Nanobody variants against a Paenibacillus FeS cluster biogenesis protein

This site on the FeS cluster biogenesis domain-containing protein from Paenibacillus poses a mixed chemical problem. Aromatic and aliphatic side chains on a helix lie beside strands and loops rich in polar groups. A binder has to cover the greasy surface without leaving buried polar atoms short of hydrogen bonds. All structures and outcomes here are computed predictions, untested by experiment.

Target sequence: MFITFSASAARKLEPYLADGSAKLKLLHDTDRGCGMSGVPTLRLIGEPTGNDRQASGDPFTFYYEPWQEVFYEDNLRVDYNETEGSFSLRGDSQIYTSHLRFIDRVM

Starting nanobody: QLQLVESGGGLVQAGGSLRLSCTASGSSIWMGWFRQGPGKEREFVASIVVSTGKTYYVDSVKGRFTISRDNAKNTLYLQMNSLKSEDTAVYYCAAAEIRGRLIQWHWGKGTRVTVSS

The predicted pose of the binder on its target:
């Protein structure tokens, strides 16, 4: 699994990641939706757990839980719309969301 | 509607074993087990990708729990060995379908597992 971050997404995220104290994680959040759907979420974490796997990205590495890998394409793109103030997530064949949730509170 | 029915929960002493079952009324791309302990958030336990048979486990159960699936019976199993008090929880069967651009989750009602010392 690989994420390419657009230039605007990279600029938006860099301040959160610059000192290395926070790490980036992609998850499908089953706790925040109704019982029928979860939402794709990008969040900051402190330390990964044994349930987290590191993955490559450009320019950032990120974490994900391996059991969720089947839900995503191998090559993902994260963009940031500066006018709307929102992230988006897409793959080669589909758009997952135009409003990728971002949680900047480190857990 | 995809329906999931769990069974096999009960009271067991620490170090003991239980086998959970989940019968699904239809197909999905992914099946798994979650659990929720007293006063805790629901957590992932184990899963299987239906087409490949690939399995995943949370670290705390690796080597003790085994997930498997009987394709002919459309039934998911969780063999739980060397049970600990921390494994006490309601165990939920889950299935996931991809419907358009969304992942649609289906949940069973849960089966209670209590591990006594």
């Amino acid at each position: 699994m690989f994420i390419t971050f657009s230039a605007s997404a990279a600029r938006k995220l860099e301040p959160y990641l610059a000192d290395g104290s926070a790490k980036l994680k992609l998850l499908h959040d089953t706790d925040r939706g109704c019982g029928m759907s979860g939402v794709p979420t990008l969040r900051l974490i402190g330390e990964p757990t044994g349930n987290d796997r590191q993955a490559s990205g450009d320019p950032f590495t990120f974490y994900y839980e391996p059991w969720q890998e089947v839900f995503y394409e191998d090559n993902l793109r994260v963009d940031y719309n500066e006018t709307e103030g929102s992230f988006s997530l897409r793959g080669d064949s589909q758009i997952y969301t135009s409003h990728l949730r971002f949680i900047d509170r480190v857990m | 509607q995809l329906q999931l029915v769990e069974s096999g929960g009960g009271l067991v002493q620490a170090g003991g074993s239980l086998r959970l079952s989940c019968t699904a009324s239809g197909s999905s791309i992914w099946m798994g087990w979650f659990r929720q302990g007293p006063g805790k958030e629901r957590e992932f336990v184990a899963s299987i990708v239906v087409s490949t048979g690939k399995t995943y486990y949370v670290d705390s159960v690796k080597g003790r729990f085994t997930i498997s699936r009987d394709n002919a019976k459309n039934t998911l199993y969780l063999q739980m060995n060397s049970l600990k008090s921390e494994d006490t929880a309601v165990y939920y069967c889950a299935a996931a379908e991809i419907r358009g651009r969304l992942i649609q989750w289906h949940w069973g009602k849960g089966t209670r597992v209590t591990v006594s010392s």

Numbering is sequential along each chain and follows no antibody scheme. At the start, binder Ile29, Trp30, Phe34, Phe44, Val49, Tyr56, Ala96, Ile103 and Trp105 surround the target's helical Pro66, Trp67, Val70 and Phe71. Each variant is made from, and compared with, the incumbent, the best design so far.

When Trp105Asp goes into the binder's CDR3 loop, predicted affinity falls. The tryptophan lies against target His28, Thr30, Ser37, Trp67 and Phe71, and its backbone hydrogen-bonds to that of Met36. The variant has no reliable pose, plausibly because a small charged group is a poor substitute for a ring among aromatic neighbours.

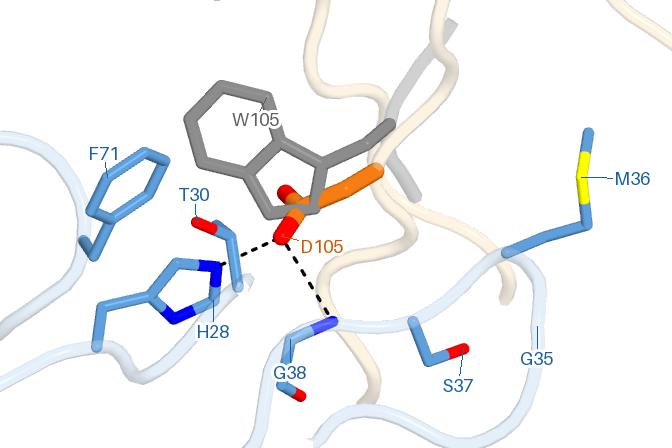
Trp105Asp, with the old side chain gray, the new one orange, and target residues including His28, Thr30 and Phe71 blue. The close-ups each come from a single predicted structure, whose polar contacts are dashed; the discussion ignores those that don't recur across predictions.

Predicted binding after Val49Phe + Tyr56Val is greatly reduced. In the incumbent's CDR2 region, Val49 touches target Val70, and Tyr56 rests on target Pro66 and Trp67. The variant cannot be placed with confidence, and this pair alone cannot separate added bulk at one position from a lost ring at the other.

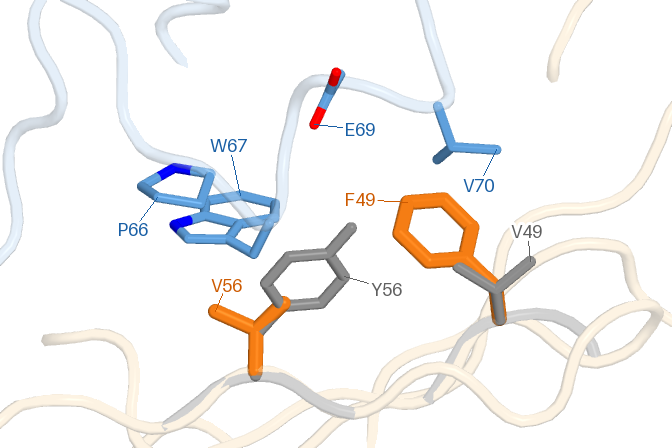
Val49Phe + Tyr56Val laid onto the earlier design's pose, beside target Pro66, Trp67, Glu69 and Val70.

Ile103Thr + Trp105Phe renders the nanobody a stronger predicted binder, and both edits are carried forward. Thr103 keeps the isoleucine's contacts with target His28 and Phe71. Phe105 still meets target His28, Thr30, Trp67 and Phe71, but exchanges Ser37 for Gly38 and loses the backbone bond to Met36. Binder Val58 and Asp59 also let go of target Asn51. The smaller ring may fit better, though neither edit is isolated here.

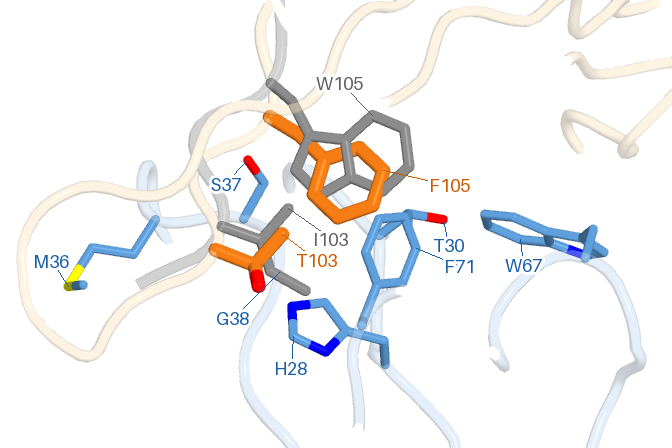
Ile103Thr + Trp105Phe among target His28, Thr30, Trp67 and Phe71.

The modelled interface with Tyr56Trp is about as good as the incumbent's, so tyrosine stays. Either ring covers target Pro66 and Trp67, which suggests that the larger one finds nothing more to use.

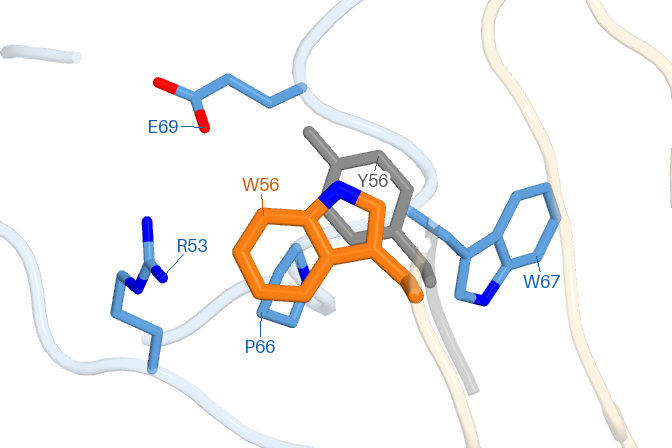
Tyr56Trp beside target Arg53, Pro66, Trp67 and Glu69.

Should Gly100Tyr be adopted, the target is expected to be held about equally tightly. This CDR3 glycine only grazes target Gln94, and the tyrosine finds no lasting partner. Binder Arg42 gains a contact with target Arg32 without evident benefit, and glycine is retained.

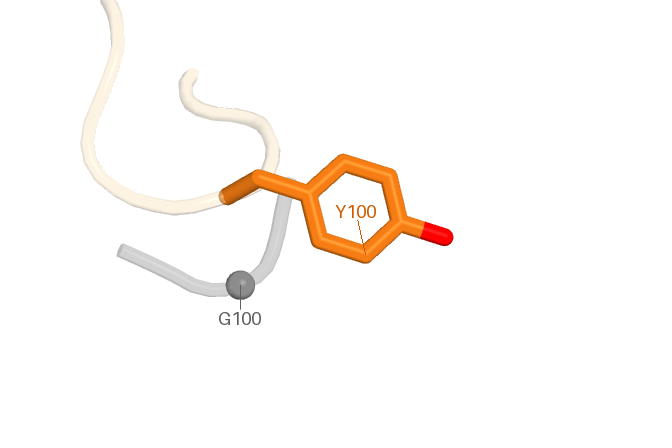
Gly100Tyr, with no target residue near enough to be drawn.

Of the incumbent and the Ala96Phe variant, the better predicted binder is the incumbent. Both side chains touch target Phe71 from the base of CDR3, but in the variant binder Ile29 and Thr103 lose contact with that ring. The added bulk probably displaces them.

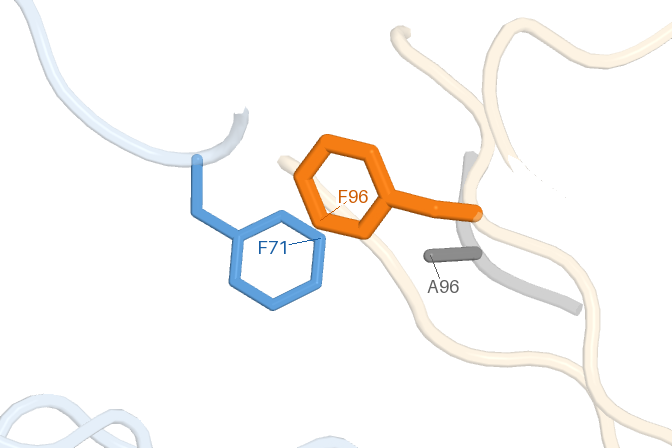
Ala96Phe next to target Phe71.

With Phe105Met in the binder, computed affinity falls. Methionine keeps target Thr30 and Phe71 but gives up His28, Gly38 and Trp67, while binder Ile29 leaves target Phe71. A flexible hydrophobic chain apparently cannot span this pocket as a flat ring does.

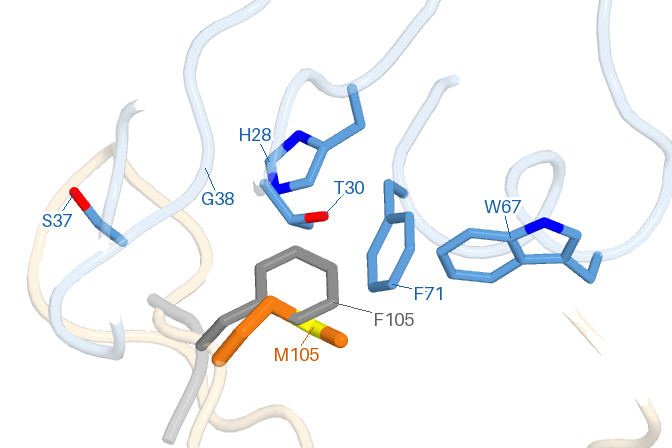
Phe105Met among target His28, Thr30, Trp67 and Phe71.

Modelled binding after Phe105Thr is sharply reduced, and no dependable pose remains. Threonine is short, branched and partly polar, so it probably cannot bridge from target His28 and Thr30 to Trp67 and Phe71 as phenylalanine does.

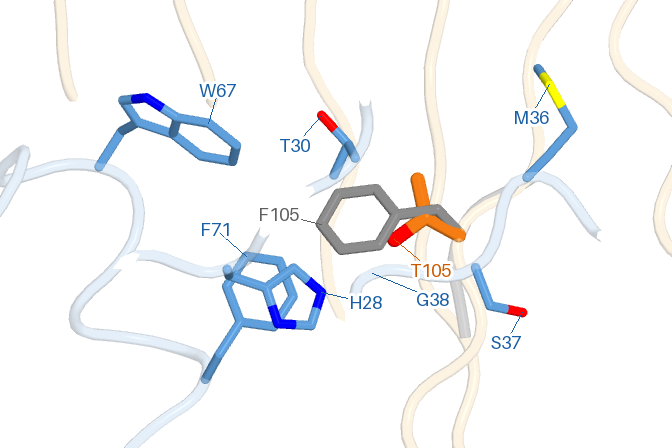
Phe105Thr with target His28, Thr30, Trp67 and Phe71.

Val49Phe alone renders the nanobody a far weaker predicted binder. The valine's contact with target Val70 gives way to an uncertain pose, suggesting too little room for a ring. This edit could account for the earlier paired loss, although Tyr56Val remains untested alone.

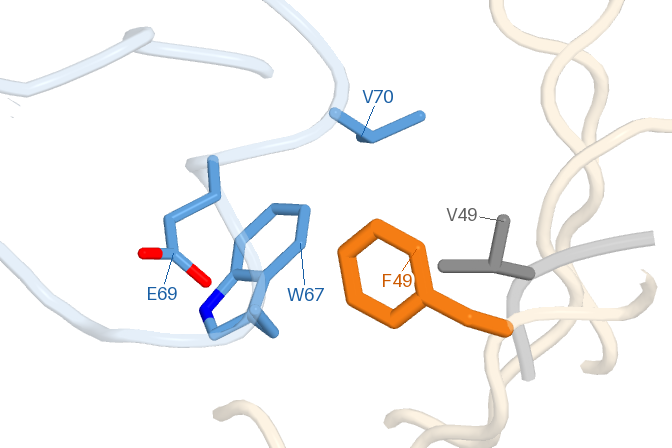
Val49Phe near target Trp67, Glu69 and Val70.

The interface with Thr103Ala is predicted to be better than the incumbent's, and the edit is kept. Alanine still touches target Phe71, and a backbone hydrogen bond replaces the packing against target His28. Elsewhere, binder Lys54 gains a salt bridge and Tyr56 a hydrogen bond to target Glu69, while binder Arg101 bonds to the backbone of target Ile95. A smaller side chain may let the CDR3 main chain approach the target strand.

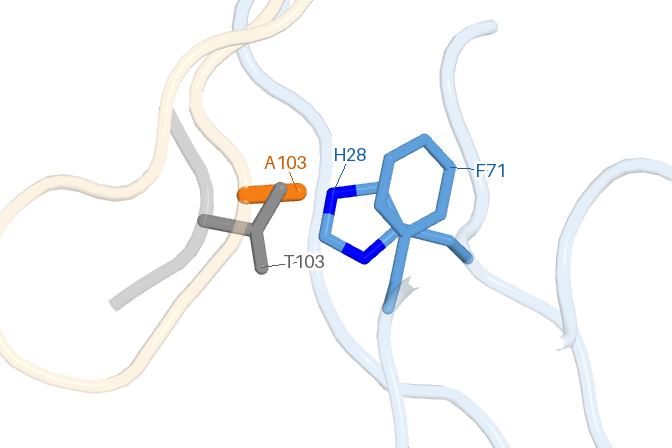
Thr103Ala beside target His28 and Phe71.

Should Phe105Trp restore the starting residue, the target is expected to be held far more weakly. Tryptophan reaches the same target residues, His28, Thr30, Trp67 and Phe71, plus Ser37, and binder Asp59 regains its bond to target Asn51. However, binder Ile29 leaves target Phe71, and the bonds to target Glu69 disappear. The larger ring may shift how the whole nanobody sits, at least alongside Ala103.

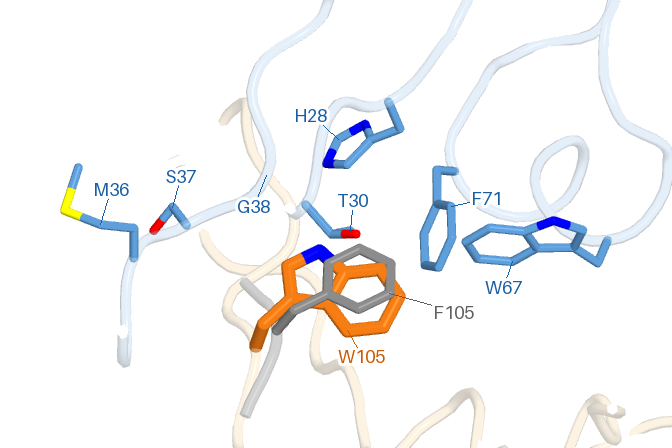
Phe105Trp among target His28, Thr30, Ser37, Trp67 and Phe71.

Between the incumbent and Phe105Thr, now tried with Ala103, the incumbent is by far the better predicted binder. The pose again becomes unreliable, so the improvement at binder position 103 does not appear to make up for losing the ring against target Trp67 and Phe71.

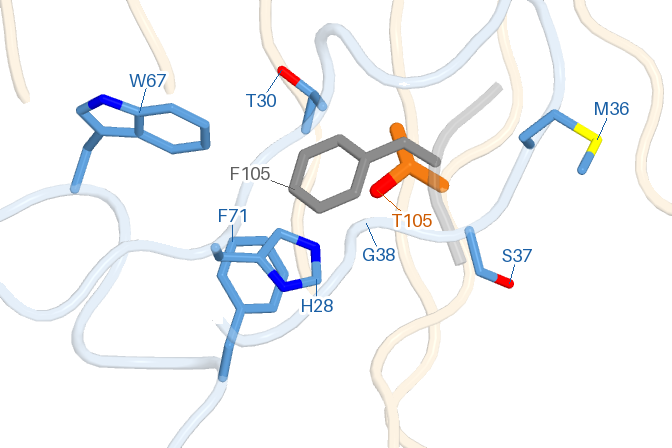
Phe105Thr near target His28, Thr30, Trp67 and Phe71.

When Arg101Gly goes into CDR3, predicted affinity rises, and this variant becomes the incumbent. The arginine's hydrogen bond to the backbone of target Ile95 is replaced by one from the glycine backbone to target Gln94. Binder Phe105 gains a main-chain bond with target Ser37, although the bonds to target Glu69 are lost. Glycine's flexibility may help the loop settle against the target.

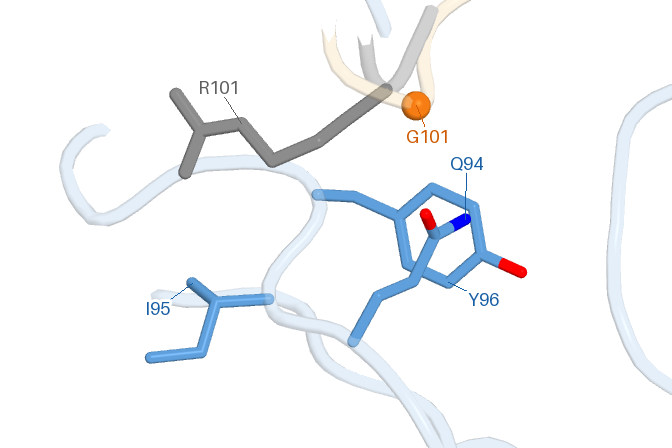
Arg101Gly beside target Gln94, Ile95 and Tyr96.

Computed binding after Ser47Tyr is much reduced. The serine, just before CDR2, only brushes target Trp67, and the tyrosine variant has no trustworthy pose. Such light contact need not mean spare room, and the ring probably crowds the interface.

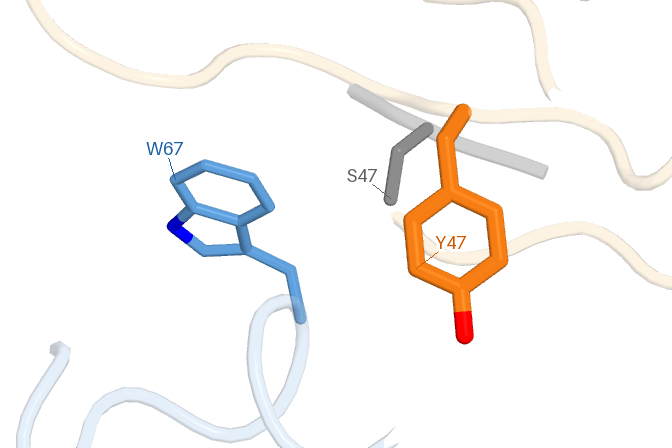
Ser47Tyr next to target Trp67.

Leu102Gly makes the nanobody's predicted binding far weaker. This CDR3 leucine nestles against target Pro40 and Tyr96, whereas glycine scarcely reaches Tyr96. Binder Ile98 replaces Ile29 at target Phe71, and binder Gln104 meets target Ser37, but neither seems to offset the lost hydrophobic packing.

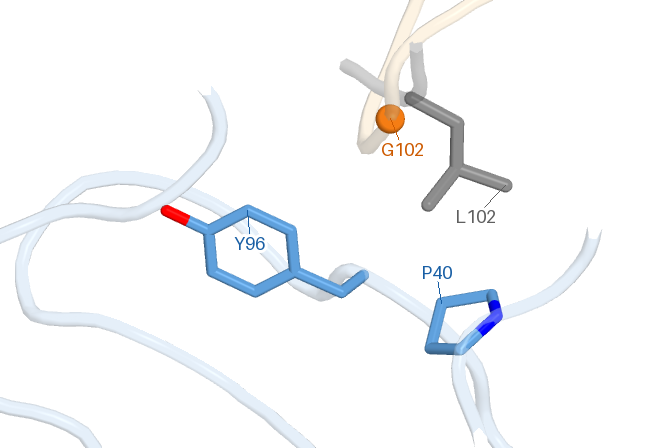
Leu102Gly with target Pro40 and Tyr96.

The modelled interface with Tyr56Ile + Leu102Lys is far worse than the incumbent's. Ile56 still contacts target Pro66 and Trp67, but Lys102 loses target Pro40 and only skims Tyr96. Binder Ala103 loses its bond to target His28, and the backbone bond of binder Phe105 moves from target Ser37 to Met36. A charge on a hydrophobic patch is a plausible cause, though either edit may contribute.

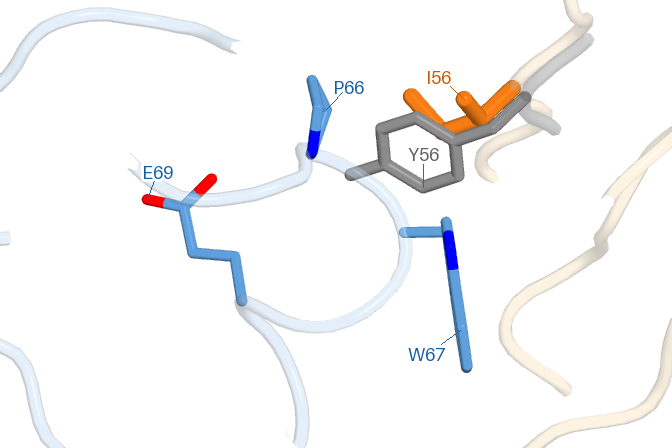
Tyr56Ile beside target Pro66, Trp67 and Glu69.

Should Tyr56Arg + Phe105Asn be adopted, the predicted hold on the target is far weaker, with no settled pose. Both edits replace a ring touching target Trp67 with a polar side chain. That fits the other losses at binder position 105, but the arginine's share is unknown.

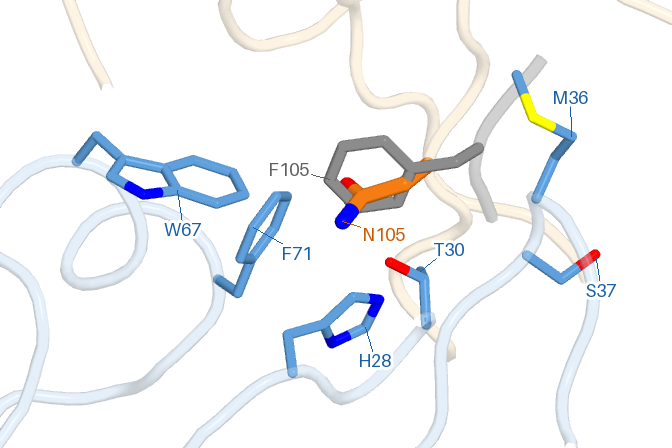
Phe105Asn among target His28, Thr30, Trp67 and Phe71.

Of the incumbent and Leu102Gly + Phe105Asp, the incumbent is predicted to bind much better. The variant, which cannot be placed reliably, lacks both the leucine that covers target Pro40 and Tyr96 and the ring that meets target Trp67 and Phe71. Each replacement also fares poorly alone in earlier variants.

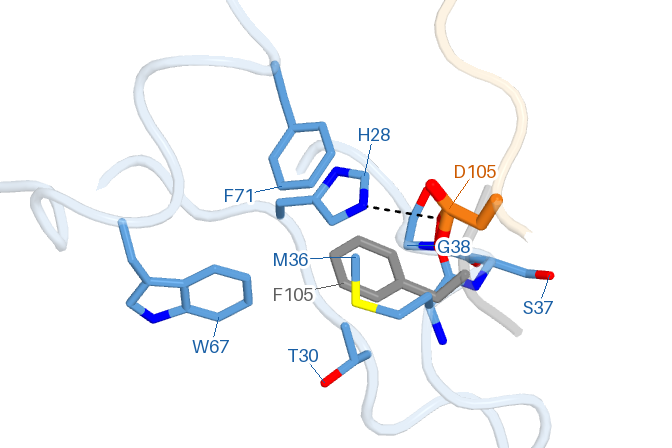
Phe105Asp with target His28, Thr30, Ser37, Trp67 and Phe71.

When Trp30Pro goes into CDR1, predicted affinity falls steeply and the pose becomes uncertain. The tryptophan lies against both target Trp67 and Phe71. Proline removes that broad surface and may also distort the binder's backbone.

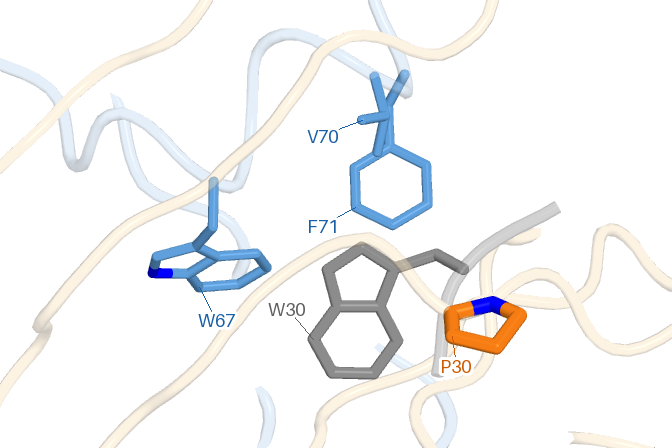
Trp30Pro near target Trp67, Val70 and Phe71.

The best design overall carries Arg101Gly + Ile103Ala + Trp105Phe relative to the start. It is predicted to bind far better, with a confidently modelled interface.

Final sequence: QLQLVESGGGLVQAGGSLRLSCTASGSSIWMGWFRQGPGKEREFVASIVVSTGKTYYVDSVKGRFTISRDNAKNTLYLQMNSLKSEDTAVYYCAAAEIRGGLAQFHWGKGTRVTVSS

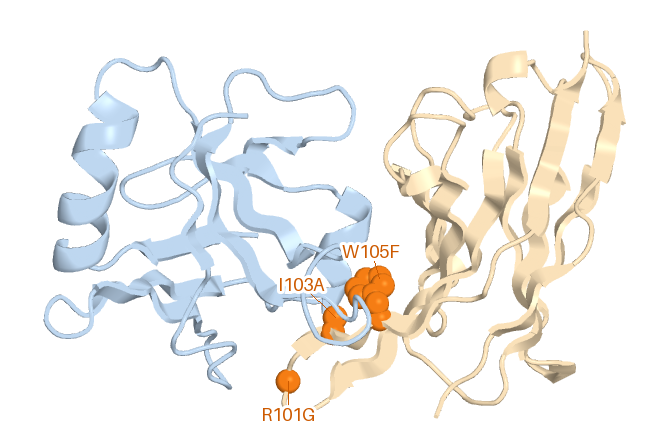
The final complex, with the target pale blue, the binder pale orange, and side chains that differ from the start as orange spheres.

The predictions favor a binder that surrounds target Trp67 and Phe71 with closely fitted hydrophobic side chains. Phenylalanine is the best residue tried at binder position 105, supported by Trp30 and by tyrosine or tryptophan at 56, while Leu102 covers target Pro40 and Tyr96. Binder Ile29, Phe34 and Phe44 also touch the helix, Arg42 forms a salt bridge with target Asp31, and Trp107 meets target Thr30 and Met36, though no variant tests these positions.

Small residues are favored at binder positions 101 and 103, where glycine and alanine make backbone hydrogen bonds to target Gln94 and His28. The predictions argue against aromatic bulk at binder positions 47, 49 and 96, proline at 30, removing the leucine at 102, and a larger ring or any of the nonaromatic side chains tried at 105.